# Fitting a nanobody to ribosomal protein L9

The site on Pseudovibrio 50S ribosomal protein L9 mixes acidic and basic side chains with little hydrophobic surface. A binder has to place complementary charges precisely, because a group that attracts one residue may repel its neighbor.

Target sequence: MAAKMKIEILKRTVCGGEPVAPGDVVNASEKDAKFLINMKKAETTTRRVGKAKAGEKPKEEDEPAGD

Starting nanobody: QVQLQESGGGLVQAGGSLRLSCAASERLSDDATVGWFRQGPGKEREFAAAIRVETGRTYYADSVKGRFTISRDNDKNTVYLQMNSLKPDDTAVYYCAASQEILPRSELNVNGFAYWGQGTQVTVSS

This is the structural model for those sequences.
């Protein structure tokens, strides 16, 4: 039972052997997620899992960055 | 290198609207993030909004969400901030900022951006 992390893809890459694009939200193994986050290719998110669509507005679940 | 120029600031009554523009001196990278920050009297510079240039993905501070809209026109190397339902508390110098690299949400702060404009004053009267 491997732990999963929900991440948003920031830069085109591969996750779990599958190509992913900026704006995609996926559940990834903890190992894959931490690797992509460390490389600044992904970040944790509360958005729904799914592929990015051209022109689709993100949901208002985003949190602003702090100082 | 990259230079940012803000415009569109001014004096407006509460409830009014303004549109700020931020023109970059050259095309930004596909990884670039552009943000708007603001600094009110006696306050620290704070994040207001950001957009990732390639994807159009946006982020907003809670204090402006629903009232401000950030957008971009990549052909003109310009980012806009539409500010609606303005309040006196929105009075500040508004700064455009840019990074040529991807910024995760946790890095959308003053230290994450390498390039800064000179600022434009927005004053909201009651």
């Amino acid at each position: 039972m491997a732990a999963k992390m929900k991440i948003e893809i920031l830069k085109r890459t591969v996750c779990g052997g599958e190509p992913v694009a900026p704006g995609d939200v996926v559940n990834a193994s903890e190992k894959d997620a931490k690797f992509l986050i460390n490389m600044k290719k992904a970040e944790t998110t509360t958005r729904r899992v799914g592929k990015a669509k051209a022109g689709e507005k993100p949901k208002e679940e985003d949190e602003p960055a702090g100082d | 290198q990259v230079q940012l120029q803000e415009s569109g600031g001014g004096l407006v009554q509460a409830g009014g609207s303004l549109r700020l523009s931020c023109a970059a001196s050259e095309r930004l990278s596909d990884d670039a993030t552009v943000g708007w920050f603001r600094q009110g009297p006696g306050k620290e510079r704070e994040f207001a909004a950001a957009i990732r240039v390639e994807t159009g993905r946006t982020y907003y501070a809670d204090s402006v969400k629903g009232r401000f809209t950030i957008s971009r026109d990549n052909d003109k190397n310009t980012v806009y901030l539409q500010m609606n339902s303005l309040k006196p508390d929105d009075t500040a110098v508004y700064y455009c900022a840019a990074s040529q690299e991807i910024l995760p949400r946790s890095e959308l702060n003053v230290n994450g951006f390498a390039y800064w404009g000179q600022g434009t004053q927005v004053t909201v009267s009651s």

All structures here, and every gain, loss or lack of change, were computed rather than measured. Numbering is sequential along each chain, and residues belong to the binder unless marked as the target's.

Initially, D31 in CDR1 formed a salt bridge with target K11. In CDR2, R52 paired with target E43 and R57 with target E8. In CDR3, I102 and P104 rested against target L10, R105 paired with target E43, and E107 with target K40. This design was the first lead.

## Round 1: I102R, P104V, R105W

The CDR3 mutations I102R, P104V and R105W decreased predicted affinity. The original residues had covered target L10 and paired with target E43. The variant could not be placed reliably, so disruption of those contacts was only an inference.

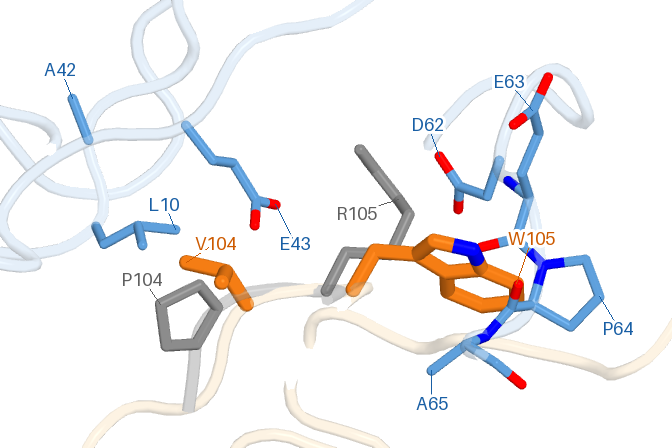
R105W and P104V overlaid on the earlier pose, with old side chains gray, new ones orange and target residues, including L10 and E43, blue. Throughout, dashed lines are the polar contacts of just the one model drawn; some don't hold up in repeat predictions, and the text doesn't count them.

## Round 2: R105Y, L108I, V110Y

R105Y, L108I and V110Y in CDR3 underperformed in silico. Of the replaced residues, only R105 had steadily touched the target. Tyrosine cannot reproduce its salt bridge to target E43, although no dependable pose showed what happened instead.

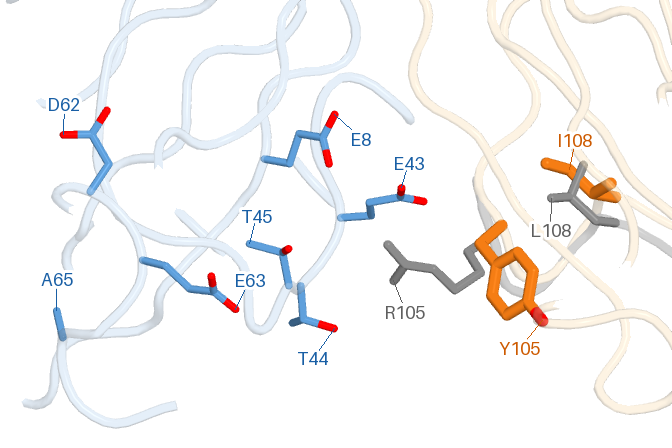
R105Y and L108I near target E43 and T44.

## Round 3: R57S, T58Q

The calculation disfavored R57S with T58Q in CDR2. T58 had lacked a steady partner, while R57 had paired with target E8. Short, neutral serine may have left that acid unpartnered, but the new geometry was uncertain.

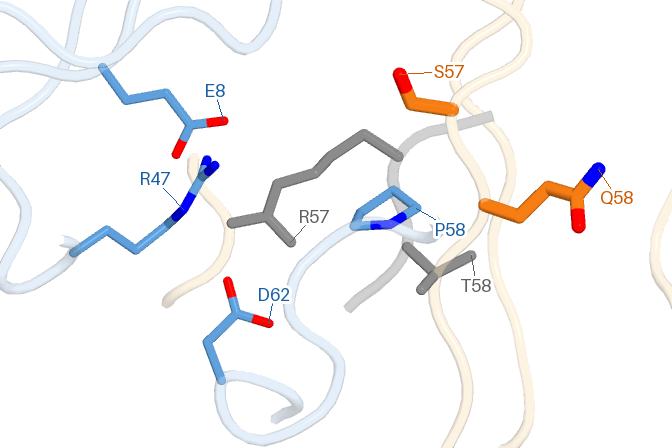
R57S and T58Q near target E8 and R47.

## Round 4: V53W, T55S, P104T

With V53W and T55S in CDR2 and P104T in CDR3, predicted affinity increased greatly, and this variant became the current lead. Position 53 still had no steady contact, S55 stayed against target P22, and T104 kept proline's contact with target K40 while leaving target L10.

The binder shifted, giving E54 a salt bridge to target R12 and the I102 backbone a hydrogen bond to target K40, while Y59 lost its bond to target E43. The benefit may have come from this repositioning, and no single mutation could be credited.

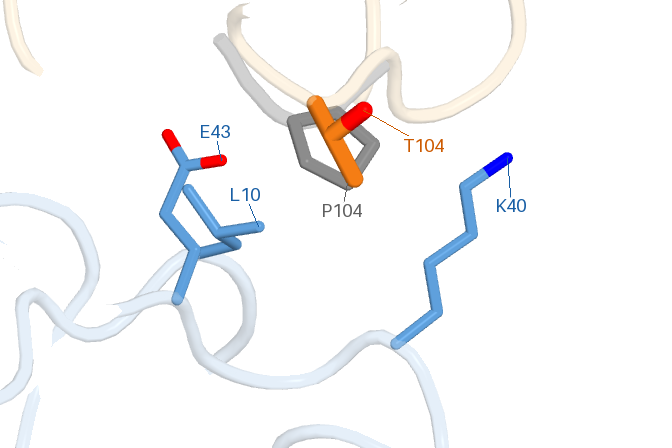
P104T beside target L10, K40 and E43.

## Round 5: R57Y, T104Q

Predicted binding was much weaker with R57Y and T104Q. In the current lead, R57 paired with target E8 and E63, and T104 lay against target K40. Removing the positive charge was a plausible cost, but no trustworthy pose emerged.

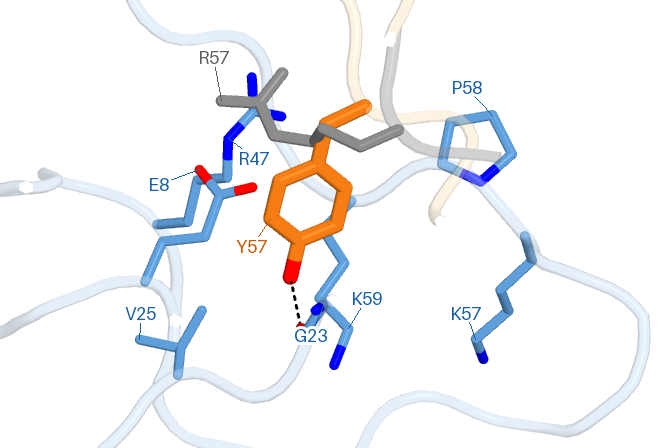
R57Y near target E8, G23 and R47.

## Round 6: D31Y, R57S, R105P

D31Y, R57S and R105P were expected to hurt substantially. Each removed a charge that had paired with the target, at K11, E8 and E43 respectively. Proline also restricts the backbone and lacks an amide hydrogen. The resulting contacts could not be assigned.

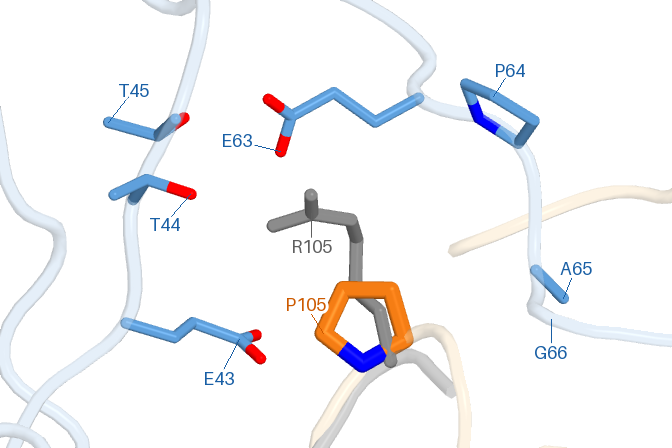
R105P overlaid on the earlier pose, near target E43, T44 and E63.

## Round 7: R57W, S106Q

R57W with S106Q underperformed badly in silico. Tryptophan exchanged arginine's salt bridges for a hydrogen bond to the target G23 backbone and packing against target G23, R47 and P58. Q106, like serine, only grazed target G66. The shifted pose added contacts, including an R52 salt bridge to target E8, so the contacts alone did not explain so large a decline.

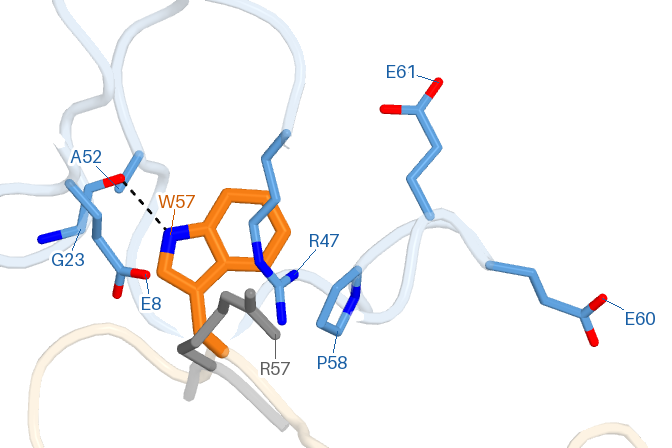
R57W among target G23, R47 and P58.

## Round 8: R57Y, Y59P, I102R

Predicted affinity fell sharply with R57Y, Y59P and I102R, and the pose was unresolved. Y59 had only brushed the target, but proline could have distorted its backbone. Losing the R57 charge and putting arginine where I102 had met hydrophobic target L10 were other possible costs.

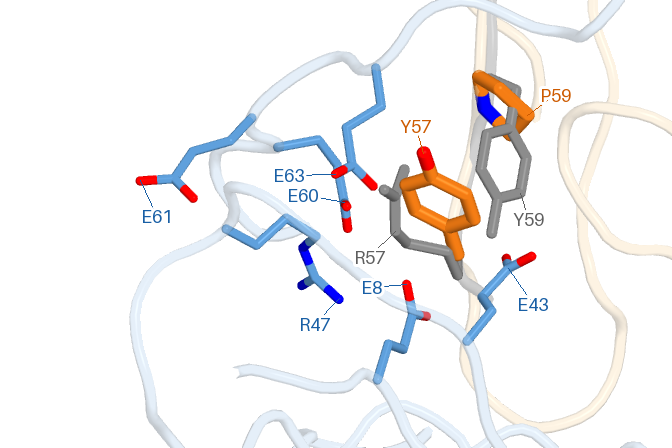
R57Y and Y59P overlaid on the earlier pose, near target E8, E43 and R47.

## Round 9: I102L, S106N

I102L and S106N were disfavored by the calculation. Leucine kept the contact with target L10 and the backbone bond to target K40, and also leaned on that lysine. N106 lost a marginal contact with target G66. The pose moved, but these changes offered no clear explanation.

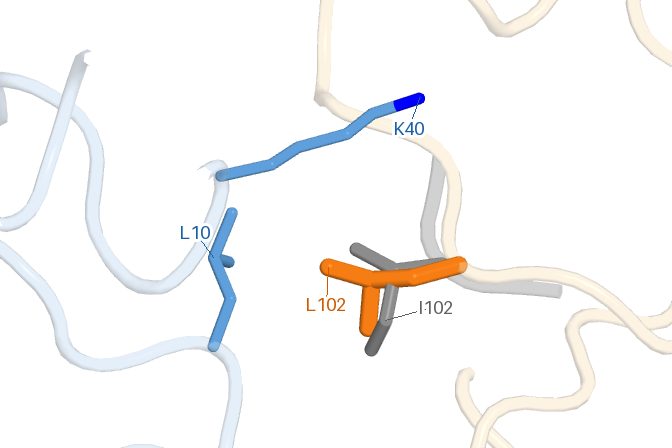
I102L beside target L10 and K40.

## Round 10: S106A, E107H

S106A with E107H weakened predicted binding. A106 remained peripheral, while H107 lost the salt bridge to target K40. As the binder moved, the I102 backbone bond and T104 packing at that lysine also disappeared, suggesting that glutamate helped hold CDR3 around it.

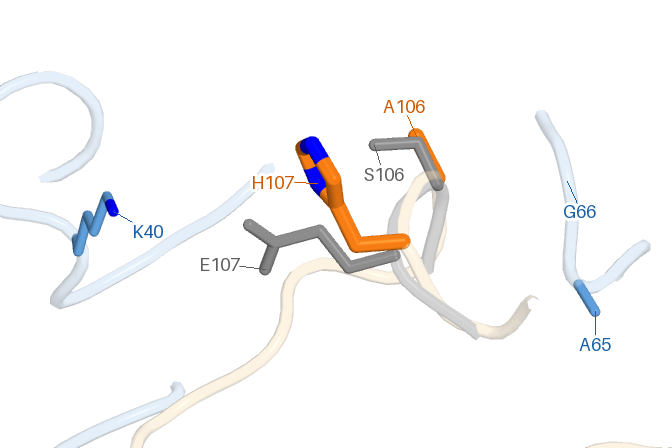
S106A and E107H near target K40, A65 and G66.

## Round 11: T104R, R105L

The calculation strongly disfavored T104R with R105L and gave no reliable placement. Arginine at 104 may have repelled target K40, which threonine had touched. Leucine's side chain could offer target E43 neither a charge nor a hydrogen bond.

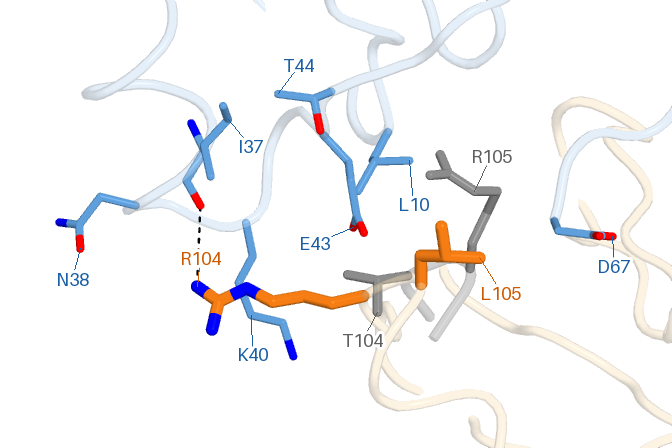
R105L and T104R near target K40 and E43.

## Round 12: E54V, R57Y, T58H

E54V, R57Y and T58H caused a large decrease in predicted affinity. T58 had scarcely reached target E60, but E54 had paired with target R12, and R57 with target E8 and E63. Neutralizing both probably reduced charge complementarity, though the new arrangement was unclear.

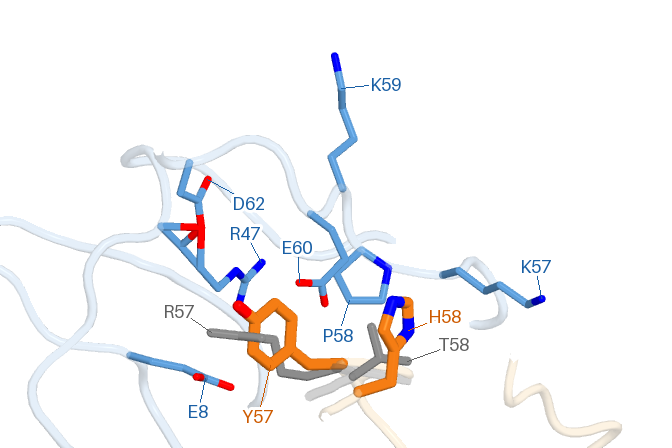
R57Y and T58H near target E8, R47 and E60.

## Round 13: R105T, L108F

R105T with L108F outperformed the current lead in silico and was carried forward. T105 gave up salt bridges to target E43 and E63, but kept the backbone bond to target E43 and added a side-chain hydrogen bond there. A small hydroxyl donor therefore seemed sufficient. F108 lost leucine's contact with target A65.

In the shifted pose, R52 took over the salt bridge to target E8, while R57 bonded to the target G23 backbone. The two mutations' contributions were not separated.

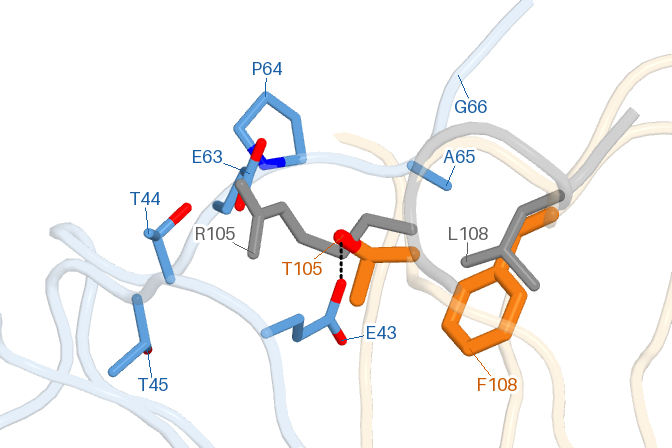
R105T and L108F near target E43, E63 and A65.

## Round 14: S55V, F108L

Predicted binding became far weaker with S55V and the reversion F108L. V55 still touched target P22, and position 108 still had no steady partner. However, the binder moved: R52 lost its salt bridges to target E8 and E43, and R57 traded its bond to target G23 for target E8. The damage was probably indirect.

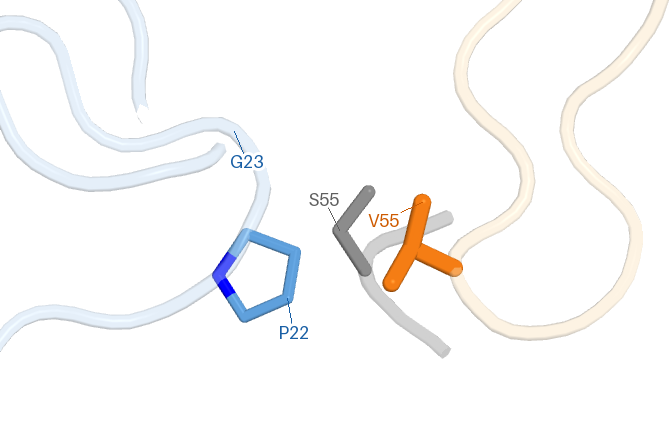
S55V beside target P22 and G23.

## Round 15: R57V, S106D, E107D

R57V, S106D and E107D were expected to hurt. Valine still touched target R47 but lost target G23, and position 106 remained unengaged. Aspartate at 107 kept the charge yet lost the salt bridge to target K40, perhaps because it is shorter. I102 and T104 again lost their contacts with that lysine.

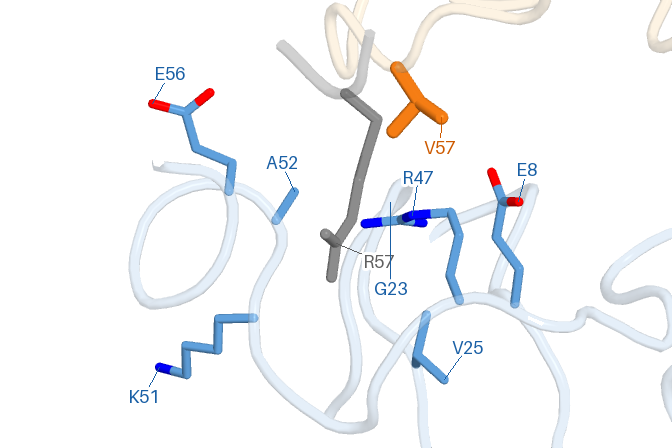
R57V near target G23 and R47.

## Round 16: G56Q, Y59N, S106L

Predicted affinity increased with G56Q, Y59N and S106L, and all three were kept. In CDR2, Q56 brushed target G55 and E56, while position 59 switched its hydrogen bond from target E8 to target R47, a suitable donor for asparagine's carbonyl. L106 made no steady contact, and I102 left target K11 as the pose shifted. The new bond may have helped, but Y59N was not tested alone.

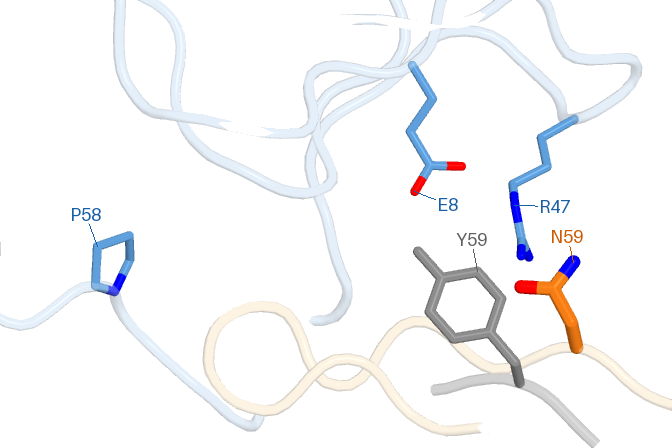
Y59N near target E8, R47 and P58.

## Round 17: S55T, Q56D, T104L

S55T, Q56D and T104L underperformed in silico. T55 and L104 preserved packing against target P22 and K40 respectively, and D56 grazed target K57. The likelier cost lay in the altered pose, which broke the salt bridges from R52 to target E8 and from E54 to target R12.

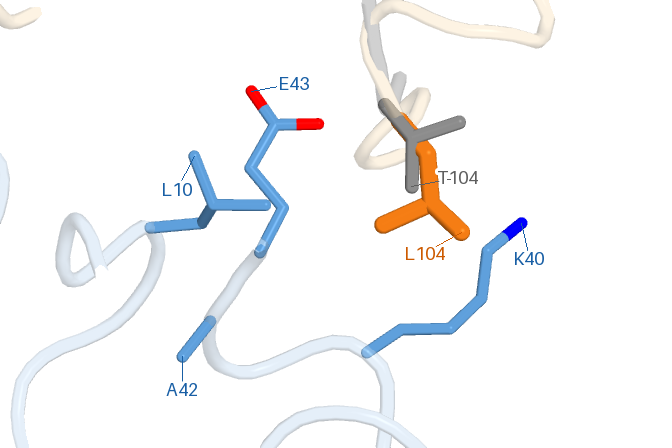
T104L near target L10 and K40.

## What the predictions favor

The best design came from round 16 and had much stronger predicted binding than the start. It carried V53W, T55S, G56Q, Y59N, P104T, T105 in place of arginine, S106L and L108F, and its interface was modelled with confidence.

Final sequence: QVQLQESGGGLVQAGGSLRLSCAASERLSDDATVGWFRQGPGKEREFAAAIRWESQRTNYADSVKGRFTISRDNDKNTVYLQMNSLKPDDTAVYYCAASQEILTTLEFNVNGFAYWGQGTQVTVSS

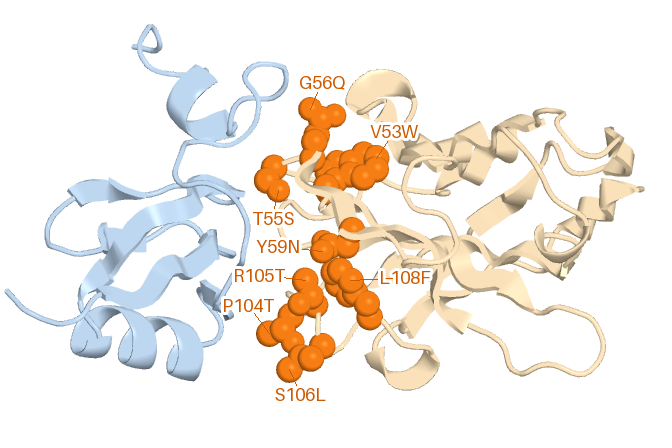
The final complex, with the target pale blue, the binder pale orange and side chains that differ from the start as orange spheres.

The predictions favor matched charges across this site: D31 for target K11, R52 for target E8 and E43, E54 for target R12, and the long acid E107 for target K40. Compact residues fill the gaps, with I102 on target L10, T104 on target K40, S55 on target P22, and hydrogen bonds from T105 to target E43 and from N59 to target R47. Arginine is favored at 57, beside target E8 and G23, since every variant replacing it underperformed.

Because mutations came in groups, these preferences are inferences. The calculations argue against shortening or neutralizing E107, placing hydrophobic residues at 105, introducing arginine at 102 or 104, and using beta-branched residues at 55. They favor side chains that fit locally while leaving the neighboring charge pairs aligned.